# Editing a minibinder against gamma-glutamylcyclotransferase

The target is gamma-glutamylcyclotransferase from *Paludibaculum*.

Target sequence: MATFETEFLFVYGTLMSGVDNQWSLRLWRACGQPSEAKVPGRLYTLGGYPGMKDPLDGEAAWVHGQLAQLPDSPALLADLDAYEGDEFVRLRRTATLRDGRIVPVQVYMYQPEVDENQRIWSGRFTFAQ

Starting minibinder: MSEEERRERRRKVEKILREMKRIKDAAEEAKAAGEEGNDDFDPVYFYRLVHRGRRLASDPADRERLKEIARAVLGIEDFPPMIKRELEKFAAE

Predicted starting complex, target first:
């Protein structure tokens, strides 16, 4: 059985801890303390929020973010899916923690095409900017 | 694009416009009550609606409605500077 007794959501944008919106607050009230992590990928600005794409074959590109340990709450995930909308699909990837551990995660991957001039080369989204 | 895809896109745009109008109405009600805006206003959520609506809407009338609502909410609610800039650009297209 491939049920993950502990499931993680990797967040890299408006759901990160410290972002002032009700979905972030609701997420972190349910999940406790964030852990820093990275996932292979390319990060793009969408003007007021970011979107993540997979890296190209062989590309060493990382998106930096946080792991939220998900409670057993299907309603929370359903609400997060609705908040993210149909531009994103929640998919399984792997994250690397600061201590080197590798864990399976779910992550919202941006589906529409992006322009490469939107790339956030650092792989880190900062909302205050 | 198939006819079914066009109908689904249109349904999504209609839902987006309805939600944006609800947000605009709440902002206007708060202003009429002497407040600076709606305390529950979520500028990131509103911007996501606009961005998604802009991408999906092909009908010029729908695009104009998106702009009108965006302008109305811009005139009432506060936005982070990055979002404000993007909304102002859209509203002026």
């Amino acid at each position: 059985m491939a049920t993950f007794e502990t499931e993680f959501l990797f967040v890299y944008g408006t759901l990160m801890s410290g972002v002032d919106n009700q979905w972030s607050l609701r997420l972190w009230r349910a999940c406790g303390q964030p852990s820093e992590a990275k996932v292979p990928g390319r990060l793009y600005t969408l003007g007021g929020y970011p979107g993540m794409k997979d890296p190209l074959d062989g590309e060493a590109a990382w998106v930096h973010g946080q792991l939220a340990q998900l409670p057993d709450s299907p309603a929370l995930l359903a609400d997060l899916d609705a908040y993210e909308g149909d531009e994103f699909v929640r998919l399984r990837r792997t994250a690397t923690l600061r201590d080197g551990r590798i864990v399976p995660v779910q992550v919202y991957m941006y589906q529409p095409e992006v322009d490469e001039n939107q790339r956030i080369w650092s792989g880190r989204f900062t909302f205050a900017q | 694009m198939s006819e079914e895809e066009r109908r689904e896109r249109r349904r999504k745009v209609e839902k987006i416009l309805r939600e944006m109008k609800r947000i605009k109405d709440a902002a206007e009600e708060a202003k009429a009550a002497g407040e600076e805006g709606n305390d529950d206003f979520d500028p990131v959520y509103f911007y996501r609606l606009v961005h998604r609506g802009r991408r999906l809407a092909s009908d010029p009338a729908d695009r104009e409605r998106l702009k009108e609502i965006a302008r109305a909410v811009l005139g009432i609610e506060d936005f982070p500077p990055m979002i404000k800039r993007e909304l102002e650009k859209f509203a002026a297209e």

All structures and effects described here are computed predictions, judged at the binding interface rather than measured.

## The target's glycine loop and the T14 patch

What does M82F do in the binder's helix 4? Its predicted effect is negative. The methionine rests against target G47, while the phenylalanine cannot be placed with confidence, so its contacts offer no explanation. The starting design remains the parent sequence, the best so far and the base for the next edit.

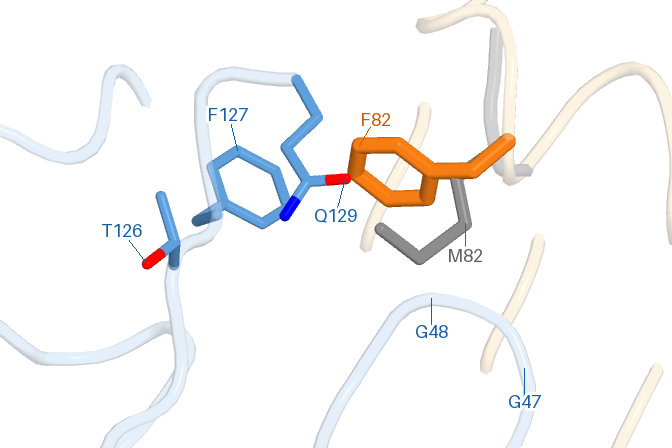
M82F near target G47, G48 and F127, with the old side chain in gray, the new one in orange and target residues in blue. Here and below, any dashes link polar atoms that lie close in one sampled model; the text counts only contacts that most of the models share.

How does D40G/V44I fare? Predicted binding is stronger, and both edits enter the parent sequence. Binder loop position 40 gives up a faint contact with target Q22, and binder R48 loses its hydrogen bond to target T14. In helix 2, I44 meets target T14 and F127 as valine did. Its extra carbon may fill that space better, though this trial cannot separate the edits.

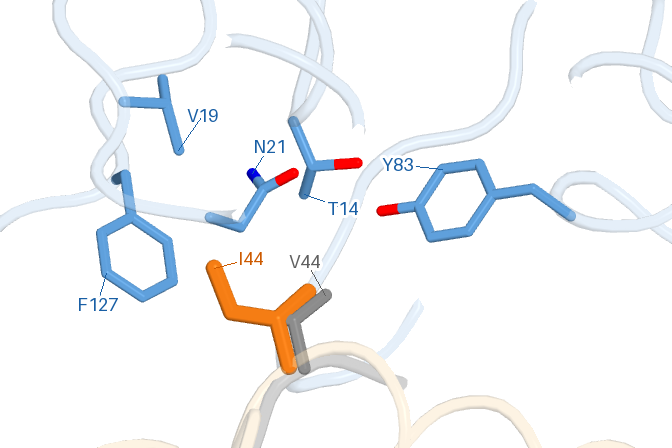
V44I beside target T14, N21 and F127.

What happens to M82F on this background? It is predicted to be harmful and is dropped. The methionine now touches target F125, whereas the ring lies against G48 and F127. Binder R48 regains its bond to target T14, but binder Y47 loses its hydrogen bond to the target L46 backbone, and binder P80 and I83 leave F127. The rigid ring may displace its neighbours.

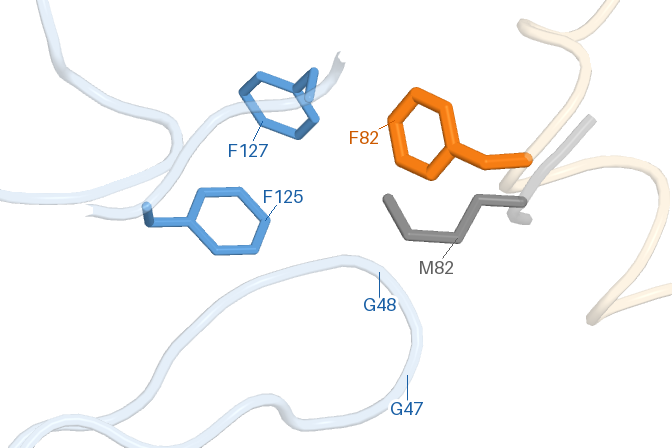
M82F among target G48, F125 and F127.

## The target's acidic stretch

And R48K, in helix 2? Predicted binding is much stronger, so lysine is carried forward. Both side chains lie against target Y49, Y83 and E84 and form a salt bridge with E84, although arginine's hydrogen bond to the E84 backbone is absent here. Meanwhile, binder D42 gains contacts with target N21 and W23 and a hydrogen bond to the Q22 backbone. A smaller positive group may let that binder loop settle closer.

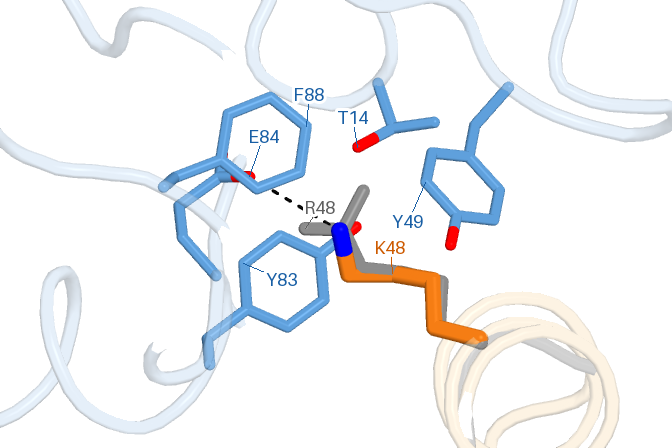
R48K with target Y49, Y83 and E84.

Further along the helix, what comes of R55I? The predicted effect is strongly negative, and arginine stays. It forms a salt bridge with target E87 and leans on P112, while isoleucine only grazes E87 and Y110. The binder's D42 contacts also disappear. Reach and positive charge both seem useful beside this glutamate.

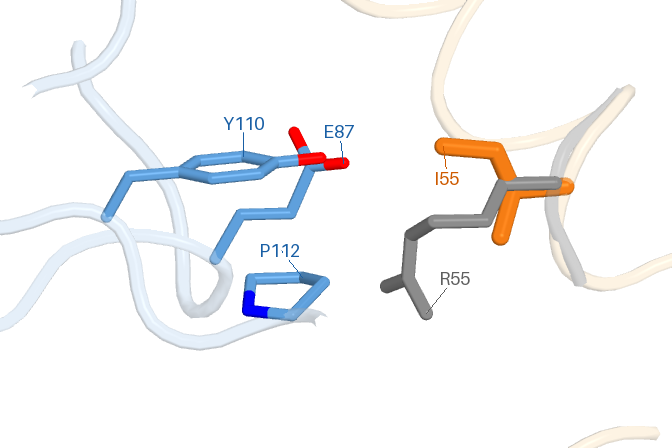
R55I near target E87, Y110 and P112.

How about K12H/R85L? The pair is predicted to be very harmful and is discarded. In helix 1, the salt bridge from K12 to target D86 fades to a marginal touch with the shorter, mostly neutral histidine, and binder D42 loses its contacts. Binder position 85 has no steady target partner either way, making the salt bridge the likelier cause, though unproven.

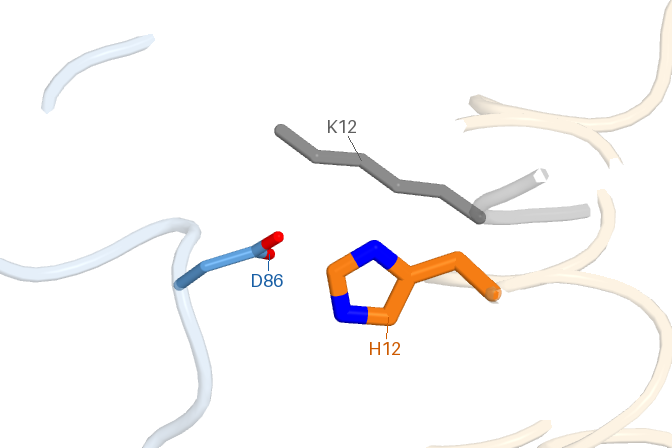
K12H next to target D86.

## The binder's loops and their neighbours

What does L56E/P80L change? Predicted binding is much weaker, so the parent sequence stands. Binder position 56 makes no lasting target contact before or after, and position 80 trades a brush with target Q129 for one with F127. The binder's D42 contacts vanish too, but the local changes do little to explain so large a drop.

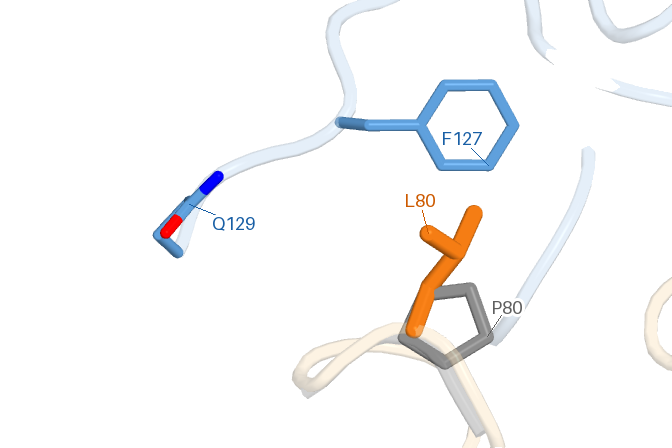
P80L near target F127 and Q129.

What if D42N removes a charge from the binder's loop? This is predicted to be helpful, and N42 joins the parent sequence. The aspartate's contacts with target N21, Q22 and W23 give way to a hydrogen bond with N21. The binder's D39 backbone now bonds to target Q22 and its M82 reaches target A128, although its Y45 leaves W23. Asparagine can donate hydrogen bonds as well as accept them, which may suit this amide-rich spot.

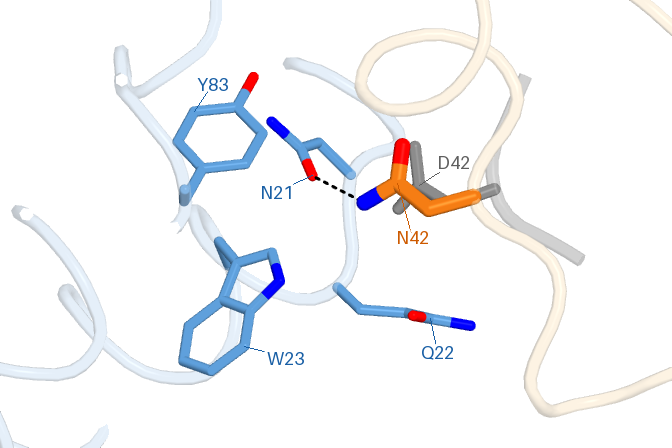
D42N alongside target N21, Q22 and W23.

Where does N42D/P80W lead? To much weaker predicted binding, and neither edit is kept. Proline touches target F127 and Q129, while tryptophan spans V19, D20 and F127. Binder position 42 switches its hydrogen bond from target N21 to W23. The binder also loses the D39 bond to Q22, the I44 contact with F127 and the K48 contact with Y83. Undoing D42N probably contributes, and the bulky ring may add to the cost.

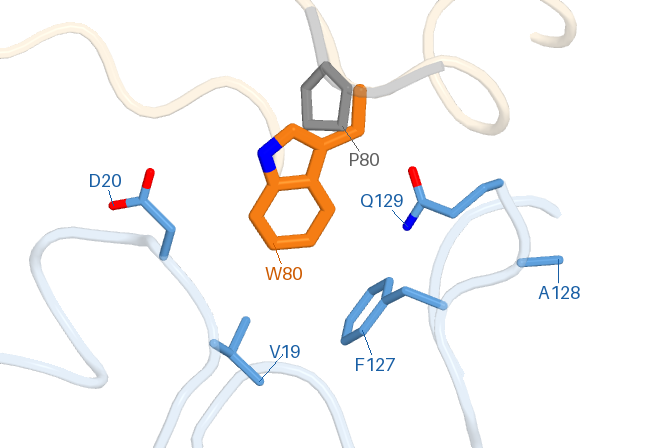
P80W with target V19, D20 and F127.

How does the binder respond to D39V/Y47F? The predicted effect is negative, and the pair is set aside. V39 lacks the backbone hydrogen bond to target Q22. F47 still covers target G47, G48 and Y49, but has no hydroxyl to bond with the L46 backbone. Binder P81 and M82 also lose target Q129 and A128, respectively. Either edit could be responsible.

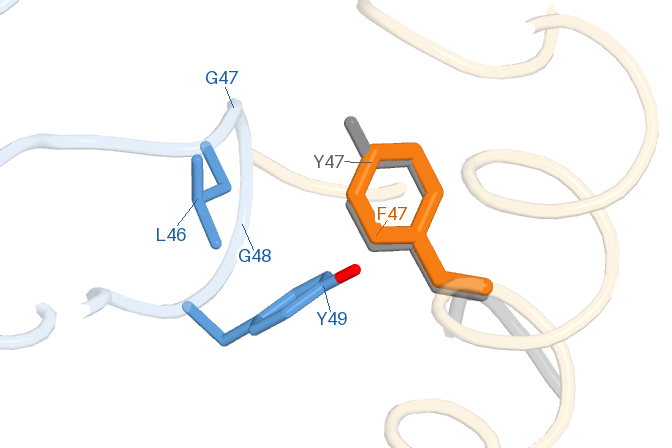
Y47F against target L46, G47, G48 and Y49.

## The target's tail and the interface edges

What does M82F do with K48 and N42 in place? It is predicted to be very harmful, so methionine remains. M82 here nestles among target G48, F127 and A128. Phenylalanine has no reliable modelled position, which leaves poor fit as only a guess.

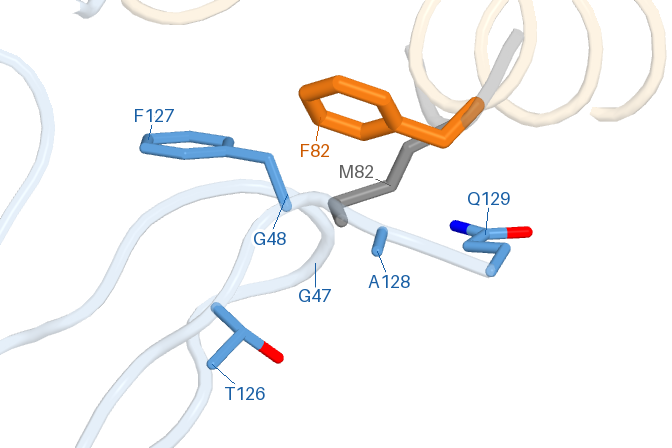
M82F near target G48, F127 and A128.

What follows from G40N/P81V? The predicted effect is neutral, and the parent sequence is unchanged. Binder position 40 just skims target Q22 in both forms. Valine, which has the backbone NH that proline lacks, makes a backbone-to-backbone hydrogen bond with target Q129 where proline simply rested. The loss of binder D39's bond to Q22 may offset that gain.

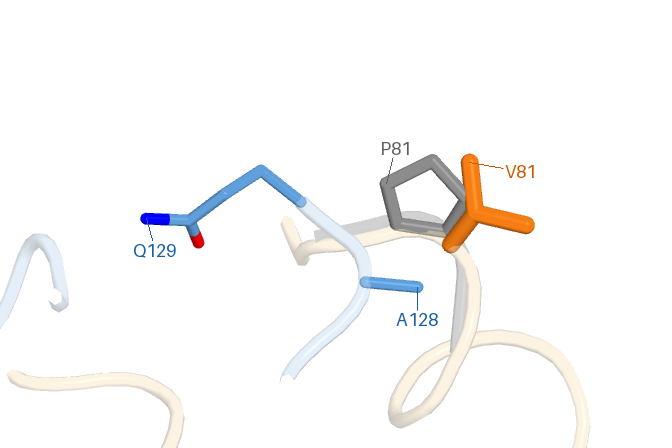
P81V beside target A128 and Q129.

And S58V? It is predicted to be harmless, but brings no gain and is not adopted. Neither serine nor valine holds a steady target contact from this binder loop, which fits the lack of effect.

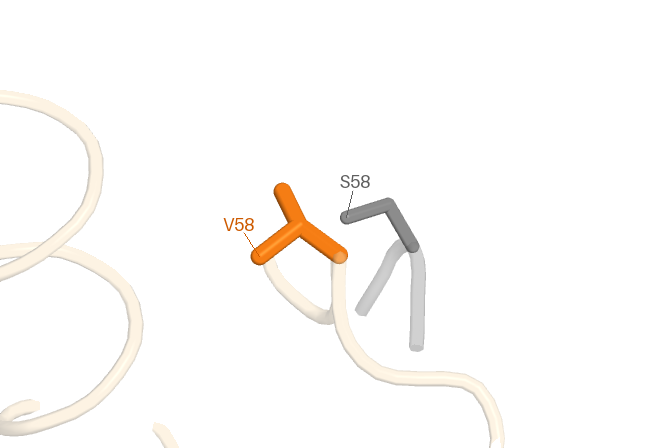
S58V, with no target residue close enough to draw.

What happens when M82E puts a charge in helix 4? Predicted binding is weaker, and the edit is dropped. Glutamate hydrogen-bonds to the target A128 backbone but gives up methionine's packing against G48, F127 and A128. Binder D39 and P81 lose their partners as well. Taken with the phenylalanine trials, this suggests a preference for a flexible, nonpolar chain.

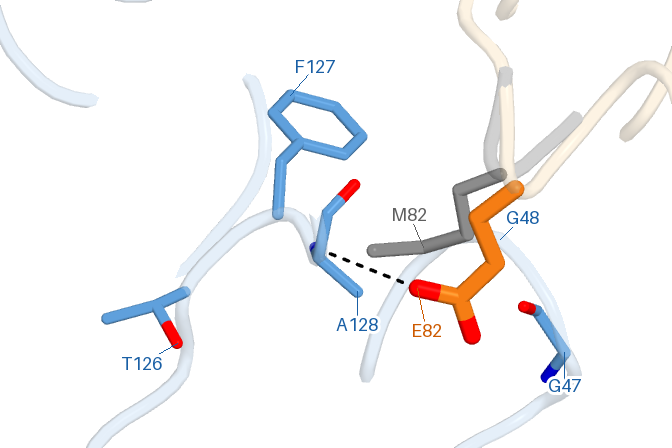
M82E among target G48, F127 and A128.

How does F41L/P81S turn out? Its predicted effect is strongly negative, so neither edit is retained. New hydrogen bonds do appear: from the L41 backbone to target Q22, which F41 hardly reached, between the backbones of S81 and target Q129, and from binder H51 to the target L46 backbone. However, binder K48, M82 and E86 lose target Y83, A128 and G47, respectively. The added bonds apparently cannot repay the lost packing.

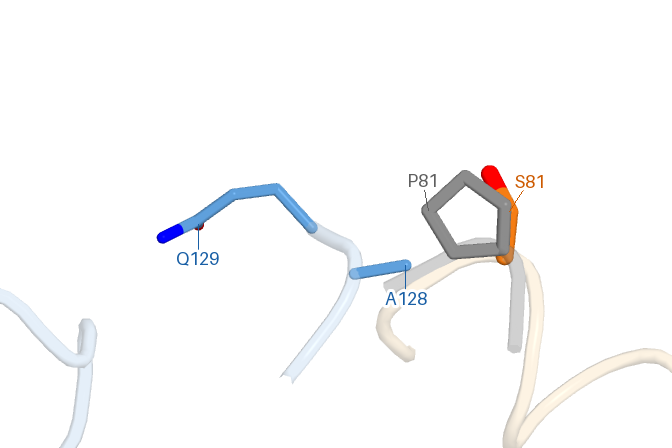
P81S next to target A128 and Q129.

## Helix 2 and the surface around target F127

What does I44V do on its own? Predicted binding becomes much weaker, and isoleucine stays. I44 touches target T14, N21 and F127, while valine touches T14 and Y83. Binder K48 loses its packing against target Y83 and E84, and binder M82 leaves target A128. This reversal isolates position 44, suggesting that the extra carbon helps seat the wider interface.

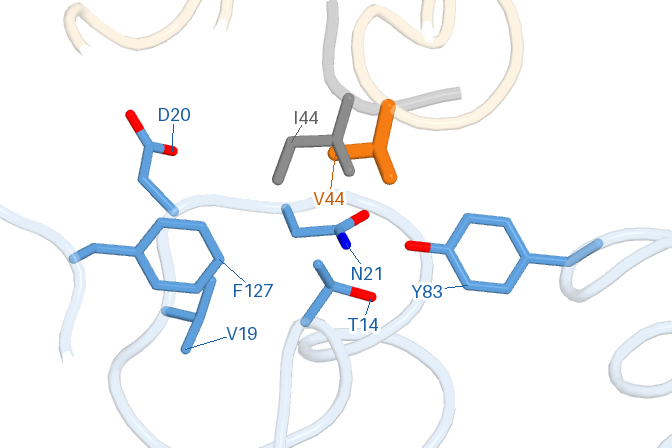
I44V with target T14, N21, Y83 and F127.

What about exchanging rings with H51Y? The edit is predicted to be very harmful and is rejected. Histidine sits against target L46 and Y49 and hydrogen-bonds to Y49. Tyrosine keeps only the L46 contact, and binder I83 comes away from target F127. The longer side chain probably cannot reproduce histidine's bonding geometry.

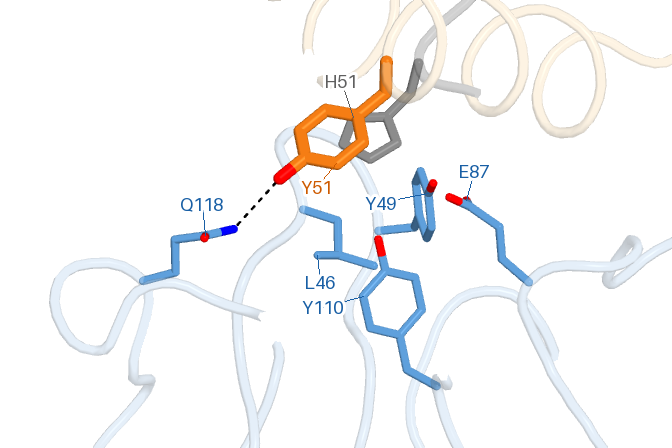
H51Y near target L46 and Y49.

How does Y47F behave alone? The predicted effect is negative, so tyrosine is retained. Both rings lie over target G47, G48 and Y49, where the glycines leave the backbone accessible. The only contact lost is the hydrogen bond to the target L46 backbone, which points to the hydroxyl as the useful difference.

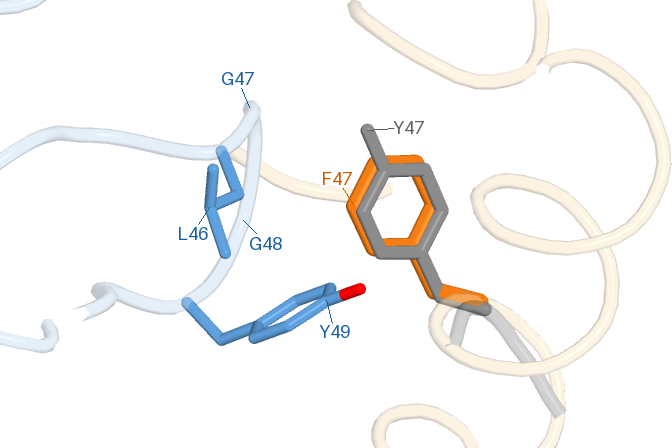
Y47F beside target L46, G47, G48 and Y49.

What is the effect of P80E? Predicted binding is far weaker, and proline stays. Glutamate keeps the contact with target F127 but not Q129, while binder P81 loses Q129 and binder I83 loses F127. Proline's rigidity may position the start of helix 4, a reading consistent with the paired trials containing P80L and P80W.

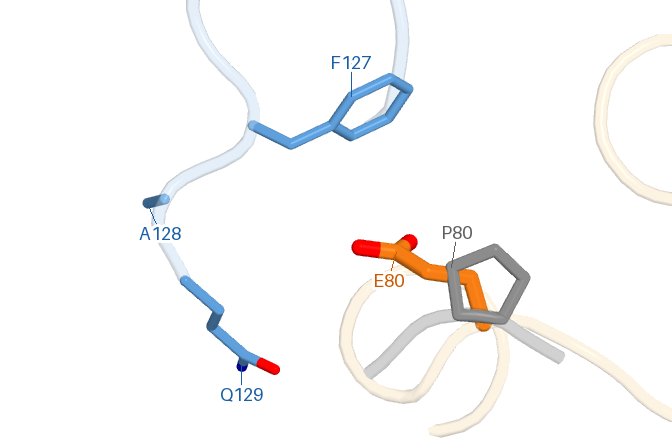
P80E near target F127, A128 and Q129.

## The interface as a whole

The best design carries D40G/D42N/V44I/R48K. Its predicted binding is much stronger than the starting design's, and its interface is modelled with confidence.

Best sequence: MSEEERRERRRKVEKILREMKRIKDAAEEAKAAGEEGNDGFNPIYFYKLVHRGRRLASDPADRERLKEIARAVLGIEDFPPMIKRELEKFAAE

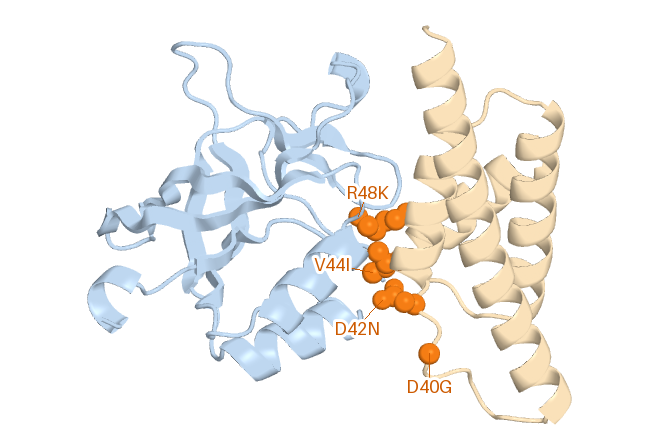
The whole final complex, with the target in pale blue, the binder in pale orange and side chains that differ from the start as orange spheres.

The predictions favor a binder anchored by helix 2. At position 44 they prefer isoleucine to valine against target T14 and F127. Along target L46 to Y49, they favor rings that also make hydrogen bonds, namely binder Y47 and H51. The acidic stretch calls for positive charges: binder K48, in preference to arginine, for target E84, binder K12 and R52 for target D86, and binder R55 for target E87. R52 is never varied, so its role rests on contacts alone.

At the edges, the predictions favor a neutral amide at binder position 42, facing target N21, and nonpolar packing from binder P80, M82 and I83 around target F127. They argue against phenylalanine or glutamate at 82, replacing the proline at 80, removing salt bridges, and gaining peripheral hydrogen bonds at the expense of existing packing.